User: The target is an NlpC/P60 domain-containing protein from Candidatus Omnitrophota.

Target sequence: MQTTEQLSEIRGVSVGTGKAHLRDVEQFIIGKYLGLPYRHRGRSLEGLDCWGFLKLVYADLGVRLFDIEDLEYSKIWGAQGKDYFKEHYFHDWVSVKTPEMLDGVLFVNSRKIANHAGIILSNGRFIHCARPGVIISRINDPSWQTKIEGFYRLKDRIC

Starting minibinder: MTLELTLEQAQEFVMTAIDKDFDVITNIGTREDGSRPLRVEMTNPEKAIDVTIPLKKKNGKLF

The predicted pose of the binder on its target:
């Protein structure tokens, strides 16, 4: 059984509300997503990639994120060596210096090209869908901290 | 310490640990038997708890 449409009931819980509301959102995200498997271009609970995870989490909160799957795939990924991930997915976000709950964290590969993202949680943690699946990691973990490009917050809320 | 939990139980375990203000992180591996151990680390005292989450499919869906 899925917890079907209690999702609409949490859409009123928004970024920047009191800590009690954010704890409930954090627990909901973990309860729904932790341990789910990775799938390249995955956009469902049966498999997610990093952006698919952010998209589904924000959809649960009533916010529709841009998705590159809505565009012709070859135009975007055929231009290797370009920072297309950041330019397309994070266009509607603003850089922030101090991350807050639900902010995005953006990571770069060894060539300093953005290619991975996660959602900020409490106590210096973030939740993200990496190759092993949806996991919780620490921002100050050396394997992640050295790859951080920056922290981001949506300019607007839609829905 | 190794716990054999369903995915739902592992999620509840992690939420309980966070609710009690433990500093929790997770990691996922894959064993030869197809299970996906979920390593849960808690700070102070720092202890690793391996939680096994089986990756199973039924009718083409994960559960």
């Amino acid at each position: 059984m899925q917890t079907t449409e209690q999702l609409s009931e949490i859409r009123g819980v928004s970024v920047g509300t009191g800590k009690a509301h954010l704890r409930d959102v954090e627990q909901f995200i973990i309860g729904k997503y932790l341990g789910l498997p990775y799938r390249h271009r995955g956009r469902s609970l049966e498999g997610l990639d990093c952006w698919g995870f952010l998209k589904l989490v924000y959809a649960d909160l009533g916010v529709r994120l841009f998705d590159i799957e809505d565009l012709e795939y070859s135009k975007i990924w055929g231009a290797q060596g370009k920072d297309y991930f950041k330019e397309h997915y994070f266009h509607d976000w603003v850089s922030v210096k101090t991350p807050e709950m639900l902010d995005g964290v953006l990571f770069v590969n060894s060539r300093k090209i953005a290619n991975h993202a996660g959602i900020i949680l409490s106590n210096g943690r973030f939740i993200h869908c990496a190759r092993p699946g949806v996991i919780i990691s620490r921002i100050n973990d050396p394997s992640w901290q050295t790859k951080i490009e920056g922290f981001y917050r949506l300019k607007d809320r839609i829905c | 310490m190794t716990l054999e939990l369903t995915l739902e139980q592992a999620q509840e375990f992690v939420m309980t640990a966070i609710d009690k203000d433990f500093d929790v992180i997770t990691n996922i591996g894959t064993r030869e038997d197809g299970s996906r151990p979920l390593r849960v680390e808690m700070t102070n005292p720092e202890k690793a708890i391996d939680v096994t989450i089986p990756l199973k499919k039924k009718n083409g869906k994960l559960f």

All structures and changes in binding here are predictions rather than measurements. What does Q11R do in the binder?

Advisor: Q11R is computed to be favorable. On the binder's first helix, Q11 only rests against target G31, whereas arginine hydrogen-bonds to the backbone of target G31, K32 and L34. Its long side chain, tipped with hydrogen-bond donors, probably suits the carbonyls exposed where the target helix ends. The pose shifts, and binder M15 gains a backbone hydrogen bond to target Q27. This mutant becomes the parent.

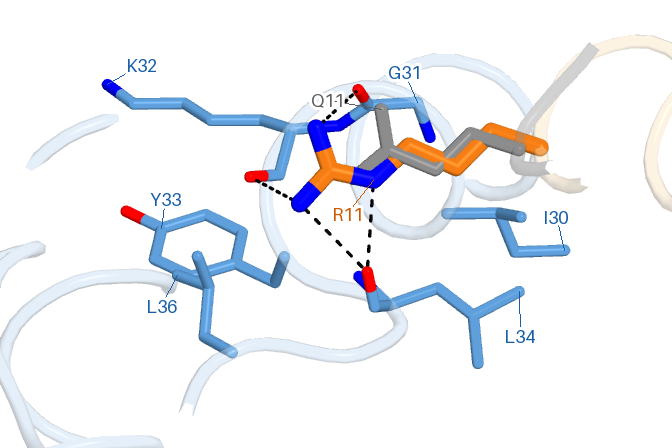
Q11R beside target G31, K32 and L34, with the old side chain gray, the new one orange and target residues blue. These views use one predicted model apiece and draw its polar contacts as dashes; the text goes by what most predictions agree on, which may be fewer bonds.

User: What about I18A?

Advisor: I18A is computed to be strongly unfavorable. In the parent, this helix residue lies against target R125, while the mutant has no reliably predicted pose. Alanine presumably leaves too little nonpolar surface to support that contact.

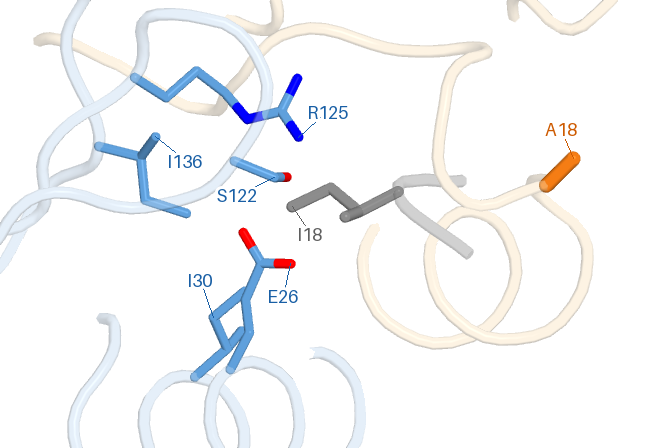
I18A laid onto the parent's pose, near target E26, I30 and R125.

User: How does T16D+T30I fare?

Advisor: The pair is computed to be strongly favorable and is carried forward. Neither binder position, 16 in the helix or 30 in a loop, has a steady target contact before or after. Elsewhere, binder R11 gains packing against target K32, and binder L38 leaves target L34. These small changes do not explain so large a gain, and neither substitution can be credited alone.

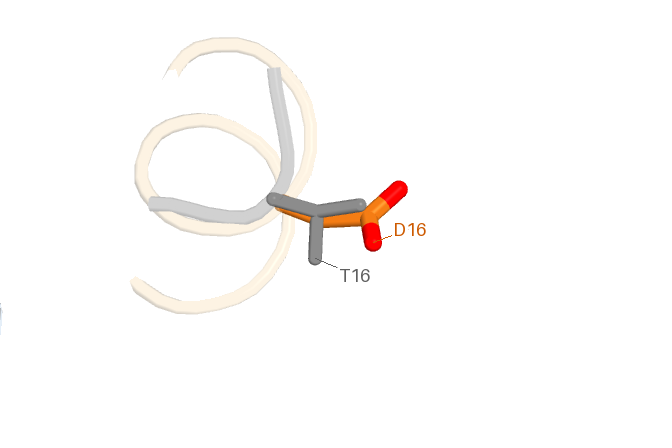
T16D, with no target residue close enough to draw.

User: And I28Y?

Advisor: The computed effect of I28Y is strongly unfavorable. On the binder's second strand, I28 fits against target G35, P132, G133 and I135. Tyrosine keeps all but G35, but binder D23 loses its salt bridge to target R125, and binder T26 its packing against target I136. The larger ring may keep the strand from seating properly.

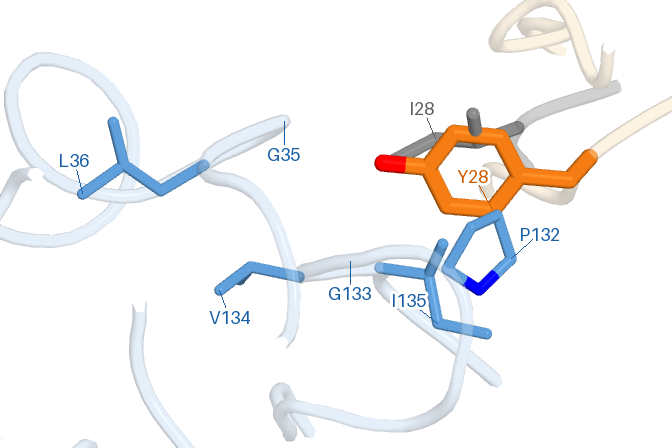
I28Y among target G35, P132, G133 and I135.

User: What happens with R11V?

Advisor: R11V is computed to be unfavorable by a wide margin. Valine's side chain cannot make arginine's hydrogen bonds to the backbone of target G31, K32 and L34, and it settles against target Q27 in a shifted pose. The salt bridge from binder D23 to target R125 also goes, suggesting that R11 helps position the whole binder.

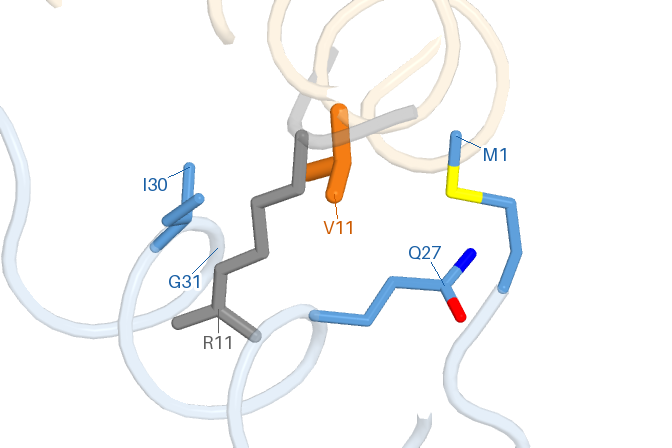
R11V near target Q27, I30 and G31, with the parent laid onto the new pose.

User: What does the polar substitution R11Q do?

Advisor: Restoring the starting glutamine is computed to be strongly unfavorable. It hydrogen-bonds to the target backbone at Q27 instead of G31, K32 and L34, and the pose shifts with the same changes elsewhere as for valine. Polarity alone seems insufficient without arginine's reach and charged tip.

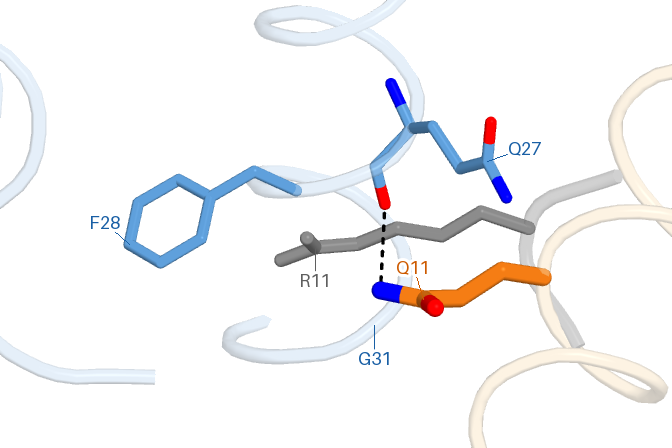
R11Q near target Q27, F28 and G31, with the parent laid onto the new pose.

User: How about R11L+I25Q+K61E?

Advisor: This mutant is computed to be strongly unfavorable, and no dependable pose emerges. Leucine cannot supply R11's hydrogen bonds, and glutamine puts a polar group where binder I25 lay against target S137 and R138. Binder K61, in a loop, only grazed target E46. The earlier mutants make losing R11 a likely cause, though it is not isolated here.

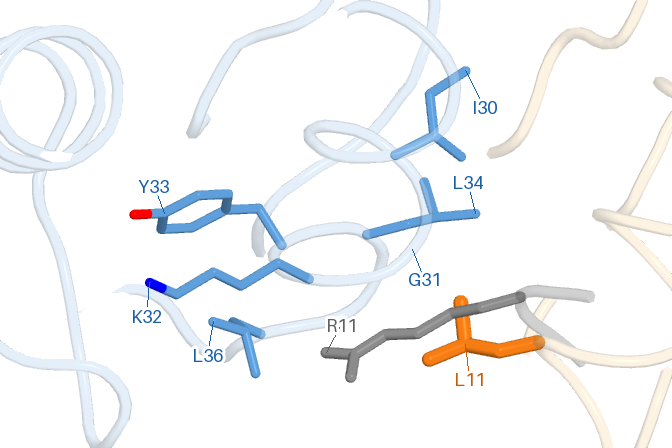
R11L beside target G31, K32 and L34.

User: What is predicted for R11I+I18V+V24A?

Advisor: Together they are computed to be highly unfavorable. The binder cannot be placed with confidence, so there are no new contacts to read. The substitutions remove R11's hydrogen-bond donors, shorten the side chain facing target R125, and trim binder V24, which only brushed target R125 and I136. Their shares cannot be separated.

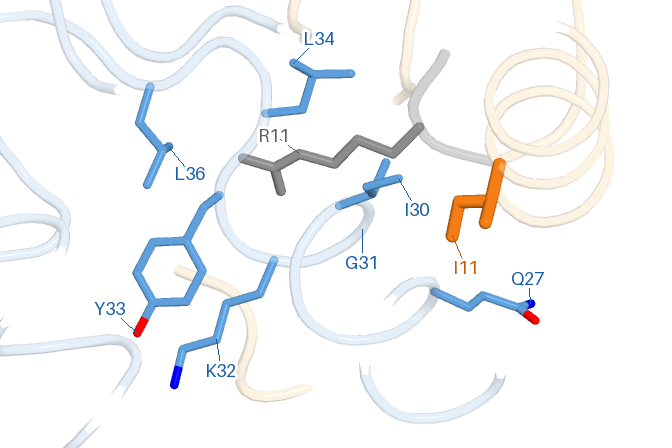
R11I near target Q27, G31, K32 and L34.

User: What if the only substitution is I18L?

Advisor: I18L is computed to be strongly unfavorable. Isoleucine sits against target R125, whereas leucine only skims target R23, I30 and R125. Since the two are equal in size and similarly nonpolar, this site appears to be sensitive to where the side chain branches.

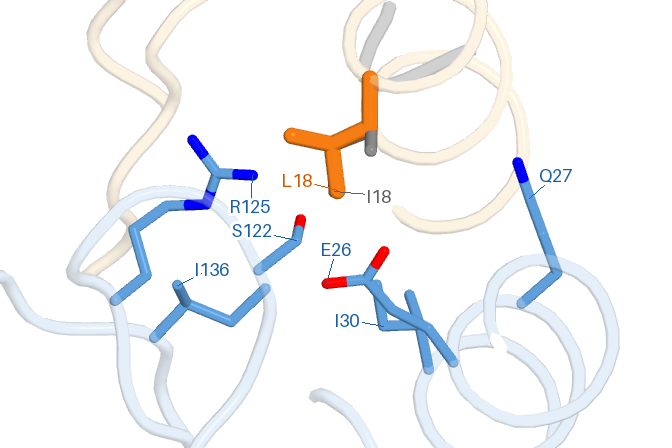
I18L near target E26, I30 and R125.

User: And R11E+I18Y+I25L?

Advisor: The computed outcome is strongly unfavorable, with no trustworthy pose. Glutamate brings a negative charge to where R11 donated hydrogen bonds to the target backbone. Tyrosine adds bulk at the contact with target R125, and leucine reshapes the one with target S137 and R138. Any of these could contribute.

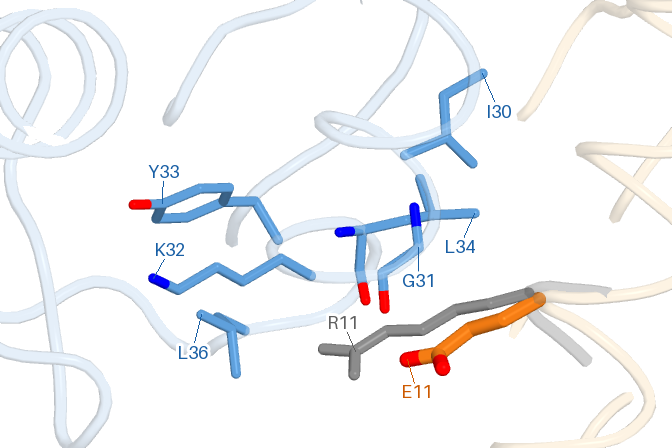
R11E laid onto the parent's pose, beside target G31, K32 and L34.

User: What comes of D19Y+I28Y+K61R?

Advisor: This combination is computed to be strongly unfavorable. Binder D19 only brushed target R23 and Q27, while Y19 makes a backbone hydrogen bond to R23. Binder Y28 trades packing against target G35 for a hydrogen bond to its backbone, and position 61 stays marginal. Binder T43 gains a hydrogen bond to target R138, but binder R11 and T26 lose packing against target K32 and I136, respectively. The added bonds apparently do not offset the costs, with I28Y a suspect given its result alone.

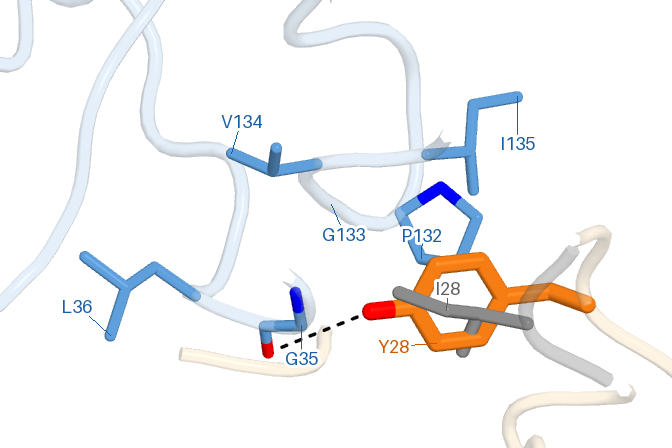
I28Y beside target G35, P132, G133 and I135.

User: How does M15I+N44T+F63W compare with the parent?

Advisor: It is computed to be favorable and becomes the new parent. Binder I15 keeps methionine's packing against target Q27 and I30, though not the contact with G31 or the backbone hydrogen bond to Q27. Binder position 44, on the third strand, still has no steady target contact, while the terminal W63 now just reaches target G35. Binder E41 also gains a salt bridge to target R138. Which substitution is responsible remains open.

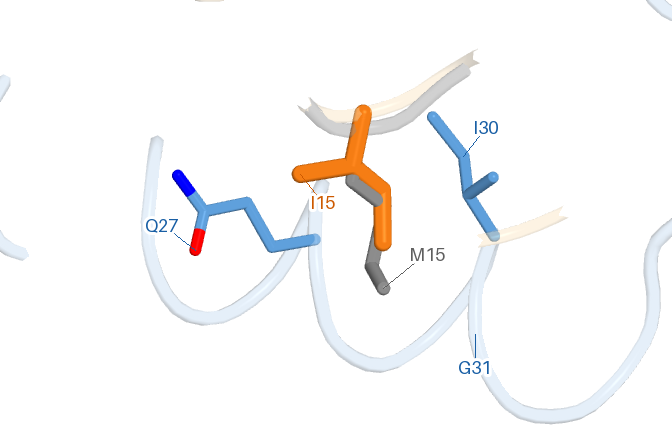
M15I beside target Q27, I30 and G31.

User: What about I18V+R36Y?

Advisor: These two are computed to be strongly unfavorable. Binder position 18 moves its packing from target R125 to E26. In a binder loop, Y36 leans on target P132, where arginine hydrogen-bonded to the backbone. Despite new contacts from binder F22 and I30, the salt bridges from binder D23 to target R125 and binder E41 to target R138 disappear. The lost polar contacts may account for part of the cost.

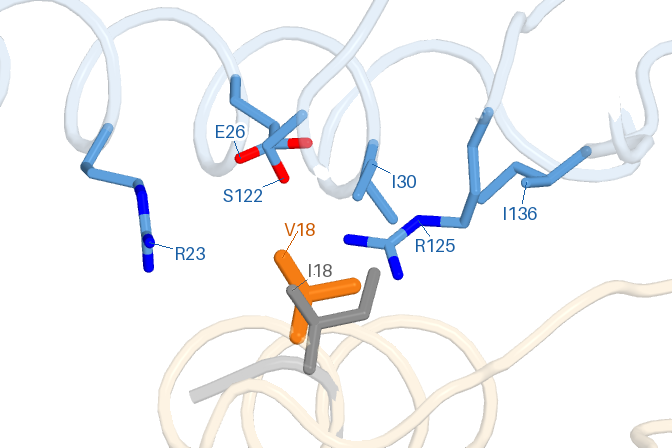
I18V near target E26, I30 and R125.

User: And I18V+D19A+N27R?

Advisor: That mutant is computed to be unfavorable. Here binder V18 contacts target E26, I30 and R125, but alanine removes the salt bridge that this parent's D19 makes with target R23. Binder position 27 hardly meets the target with either side chain. Binder D21, F22 and V24 gain contacts, yet the same D23 and E41 bridges vanish as in the previous mutant. Their shared I18V may be the reason, although it is never tested alone.

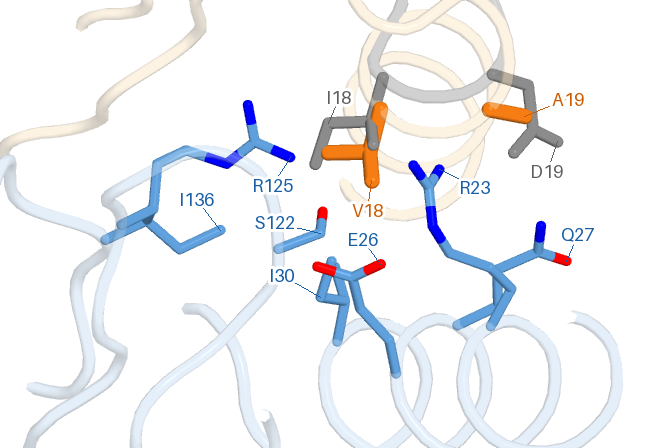
I18V+D19A near target R23, E26, Q27, I30 and R125.

User: What does R11E+I15V+D23F do?

Advisor: It is computed to be highly unfavorable, leaving no credible pose. Glutamate cannot replace R11 as a donor, valine shortens the side chain facing target Q27 and I30, and phenylalanine cannot form D23's salt bridges with target R125 and R138. Disturbing the binder's helix and strand together is probably too much.

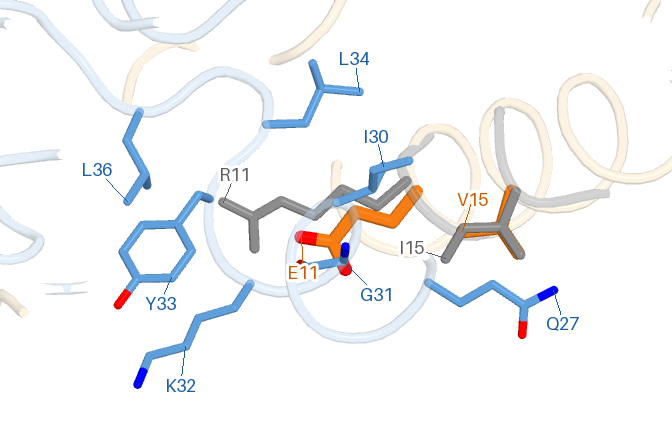
R11E+I15V near target Q27, I30, G31, K32 and L34.

User: How does P54L turn out?

Advisor: P54L is computed to be favorable and joins the parent. Neither proline nor leucine makes a steady target contact from this spot on the binder's fourth strand, so contacts do not explain the gain. Proline lacks a backbone NH and often fits strands poorly, so replacing it might steady the binder's own fold.

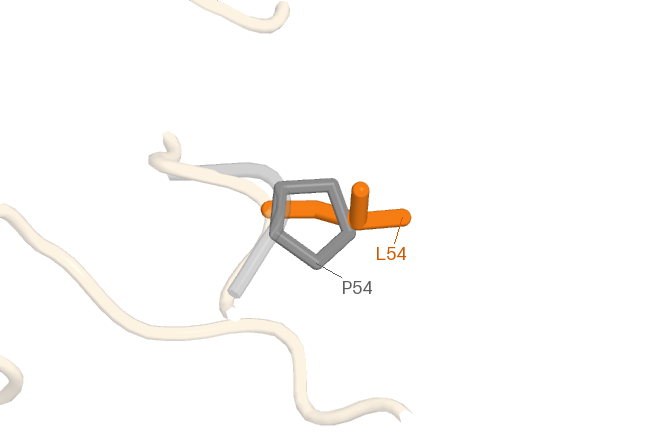
P54L, with no target residue near enough to show.

User: What about L7E+T26S?

Advisor: For this pair, the computed change is strongly unfavorable. Binder S26 keeps threonine's hydrogen bonds to the backbone of target I136 but, lacking the methyl group, no longer rests against target L34. Binder L7 lightly touched target L34 and G35, and E7 grazes only G35. Binder R11 also loses its bonds to target G31 and K32 and its packing against L34. Nonpolar cover around L34 may help hold the arginine in place, though either substitution could be responsible.

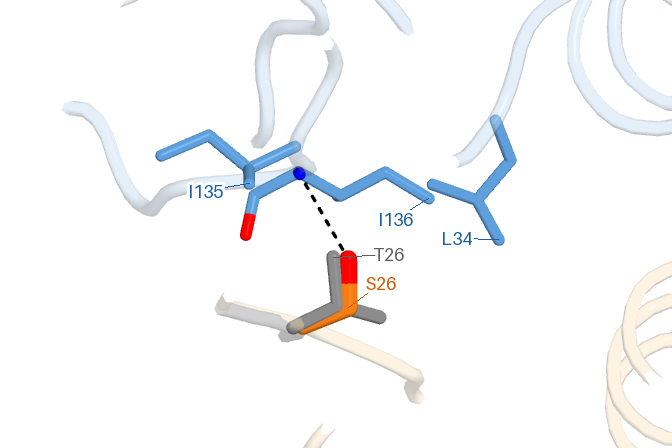
T26S beside target L34, I135 and I136.

User: And F22L?

Advisor: F22L is computed to be roughly neutral, so the parent stays. In a binder loop, F22 only skims target R125, while L22 makes a backbone hydrogen bond to it. Binder D23 loses its salt bridge to that same arginine, and the two changes may offset each other.

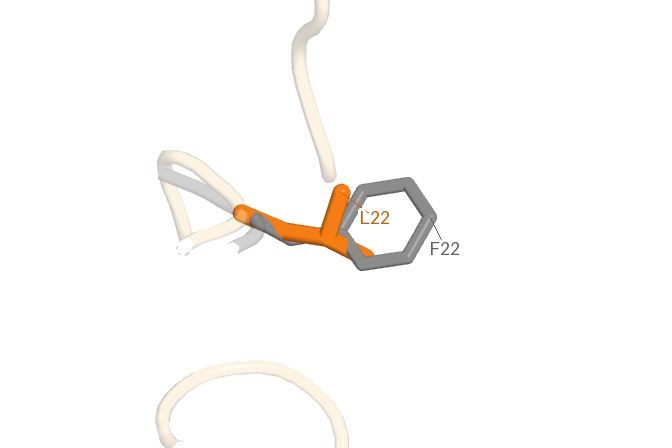
F22L, with no target residue within drawing range.

User: Which design is best overall?

Advisor: The best carries Q11R+M15I+T16D+T30I+N44T+P54L+F63W. Relative to the start, this set is computed to be strongly favorable, and the interface is predicted with confidence.

Final sequence: MTLELTLEQAREFVIDAIDKDFDVITNIGIREDGSRPLRVEMTTPEKAIDVTILLKKKNGKLW

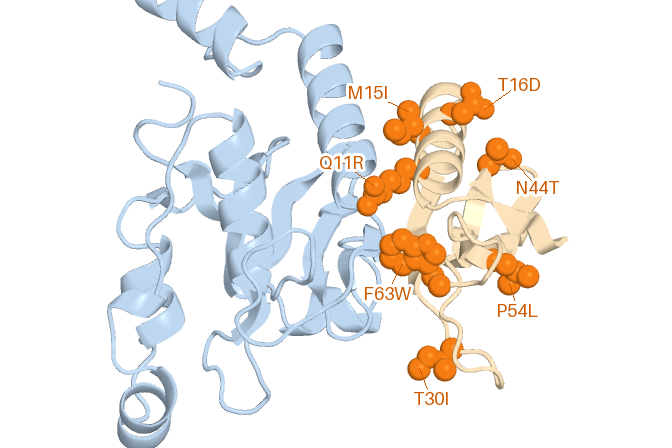
The whole final complex, with the target pale blue, the binder pale orange and side chains that differ from the start as orange spheres.

User: What does this target want from a binder?

Advisor: The predictions favor a helix and a strand working together. On the helix, they favor arginine at 11, donating hydrogen bonds to the backbone of target G31, K32 and L34, and isoleucine at 18, against target R125. Single substitutions support both. Between them, nonpolar V14 and I15 cover target L34, Q27 and I30, while nearby D19 hydrogen-bonds to target Q27 in the final model.

On the strand, they favor isoleucine over tyrosine at 28, against target G35, P132, G133 and I135. Other preferences rest on contacts and combined substitutions, so they are less certain: acidic D23 for target R125 and R138, nonpolar I25 along target I136 to R138, and T26, which both bonds to the backbone of target I136 and touches L34. The same holds for the binder's loop residue R36, a donor to the backbone of target P132.

The predictions argue against replacing R11, shrinking or reshaping I18, adding a bulky ring at 28 and, more tentatively, thinning the cover around target L34. They also favor attention to positions without steady target contacts, where T16D+T30I and P54L both improve predicted binding.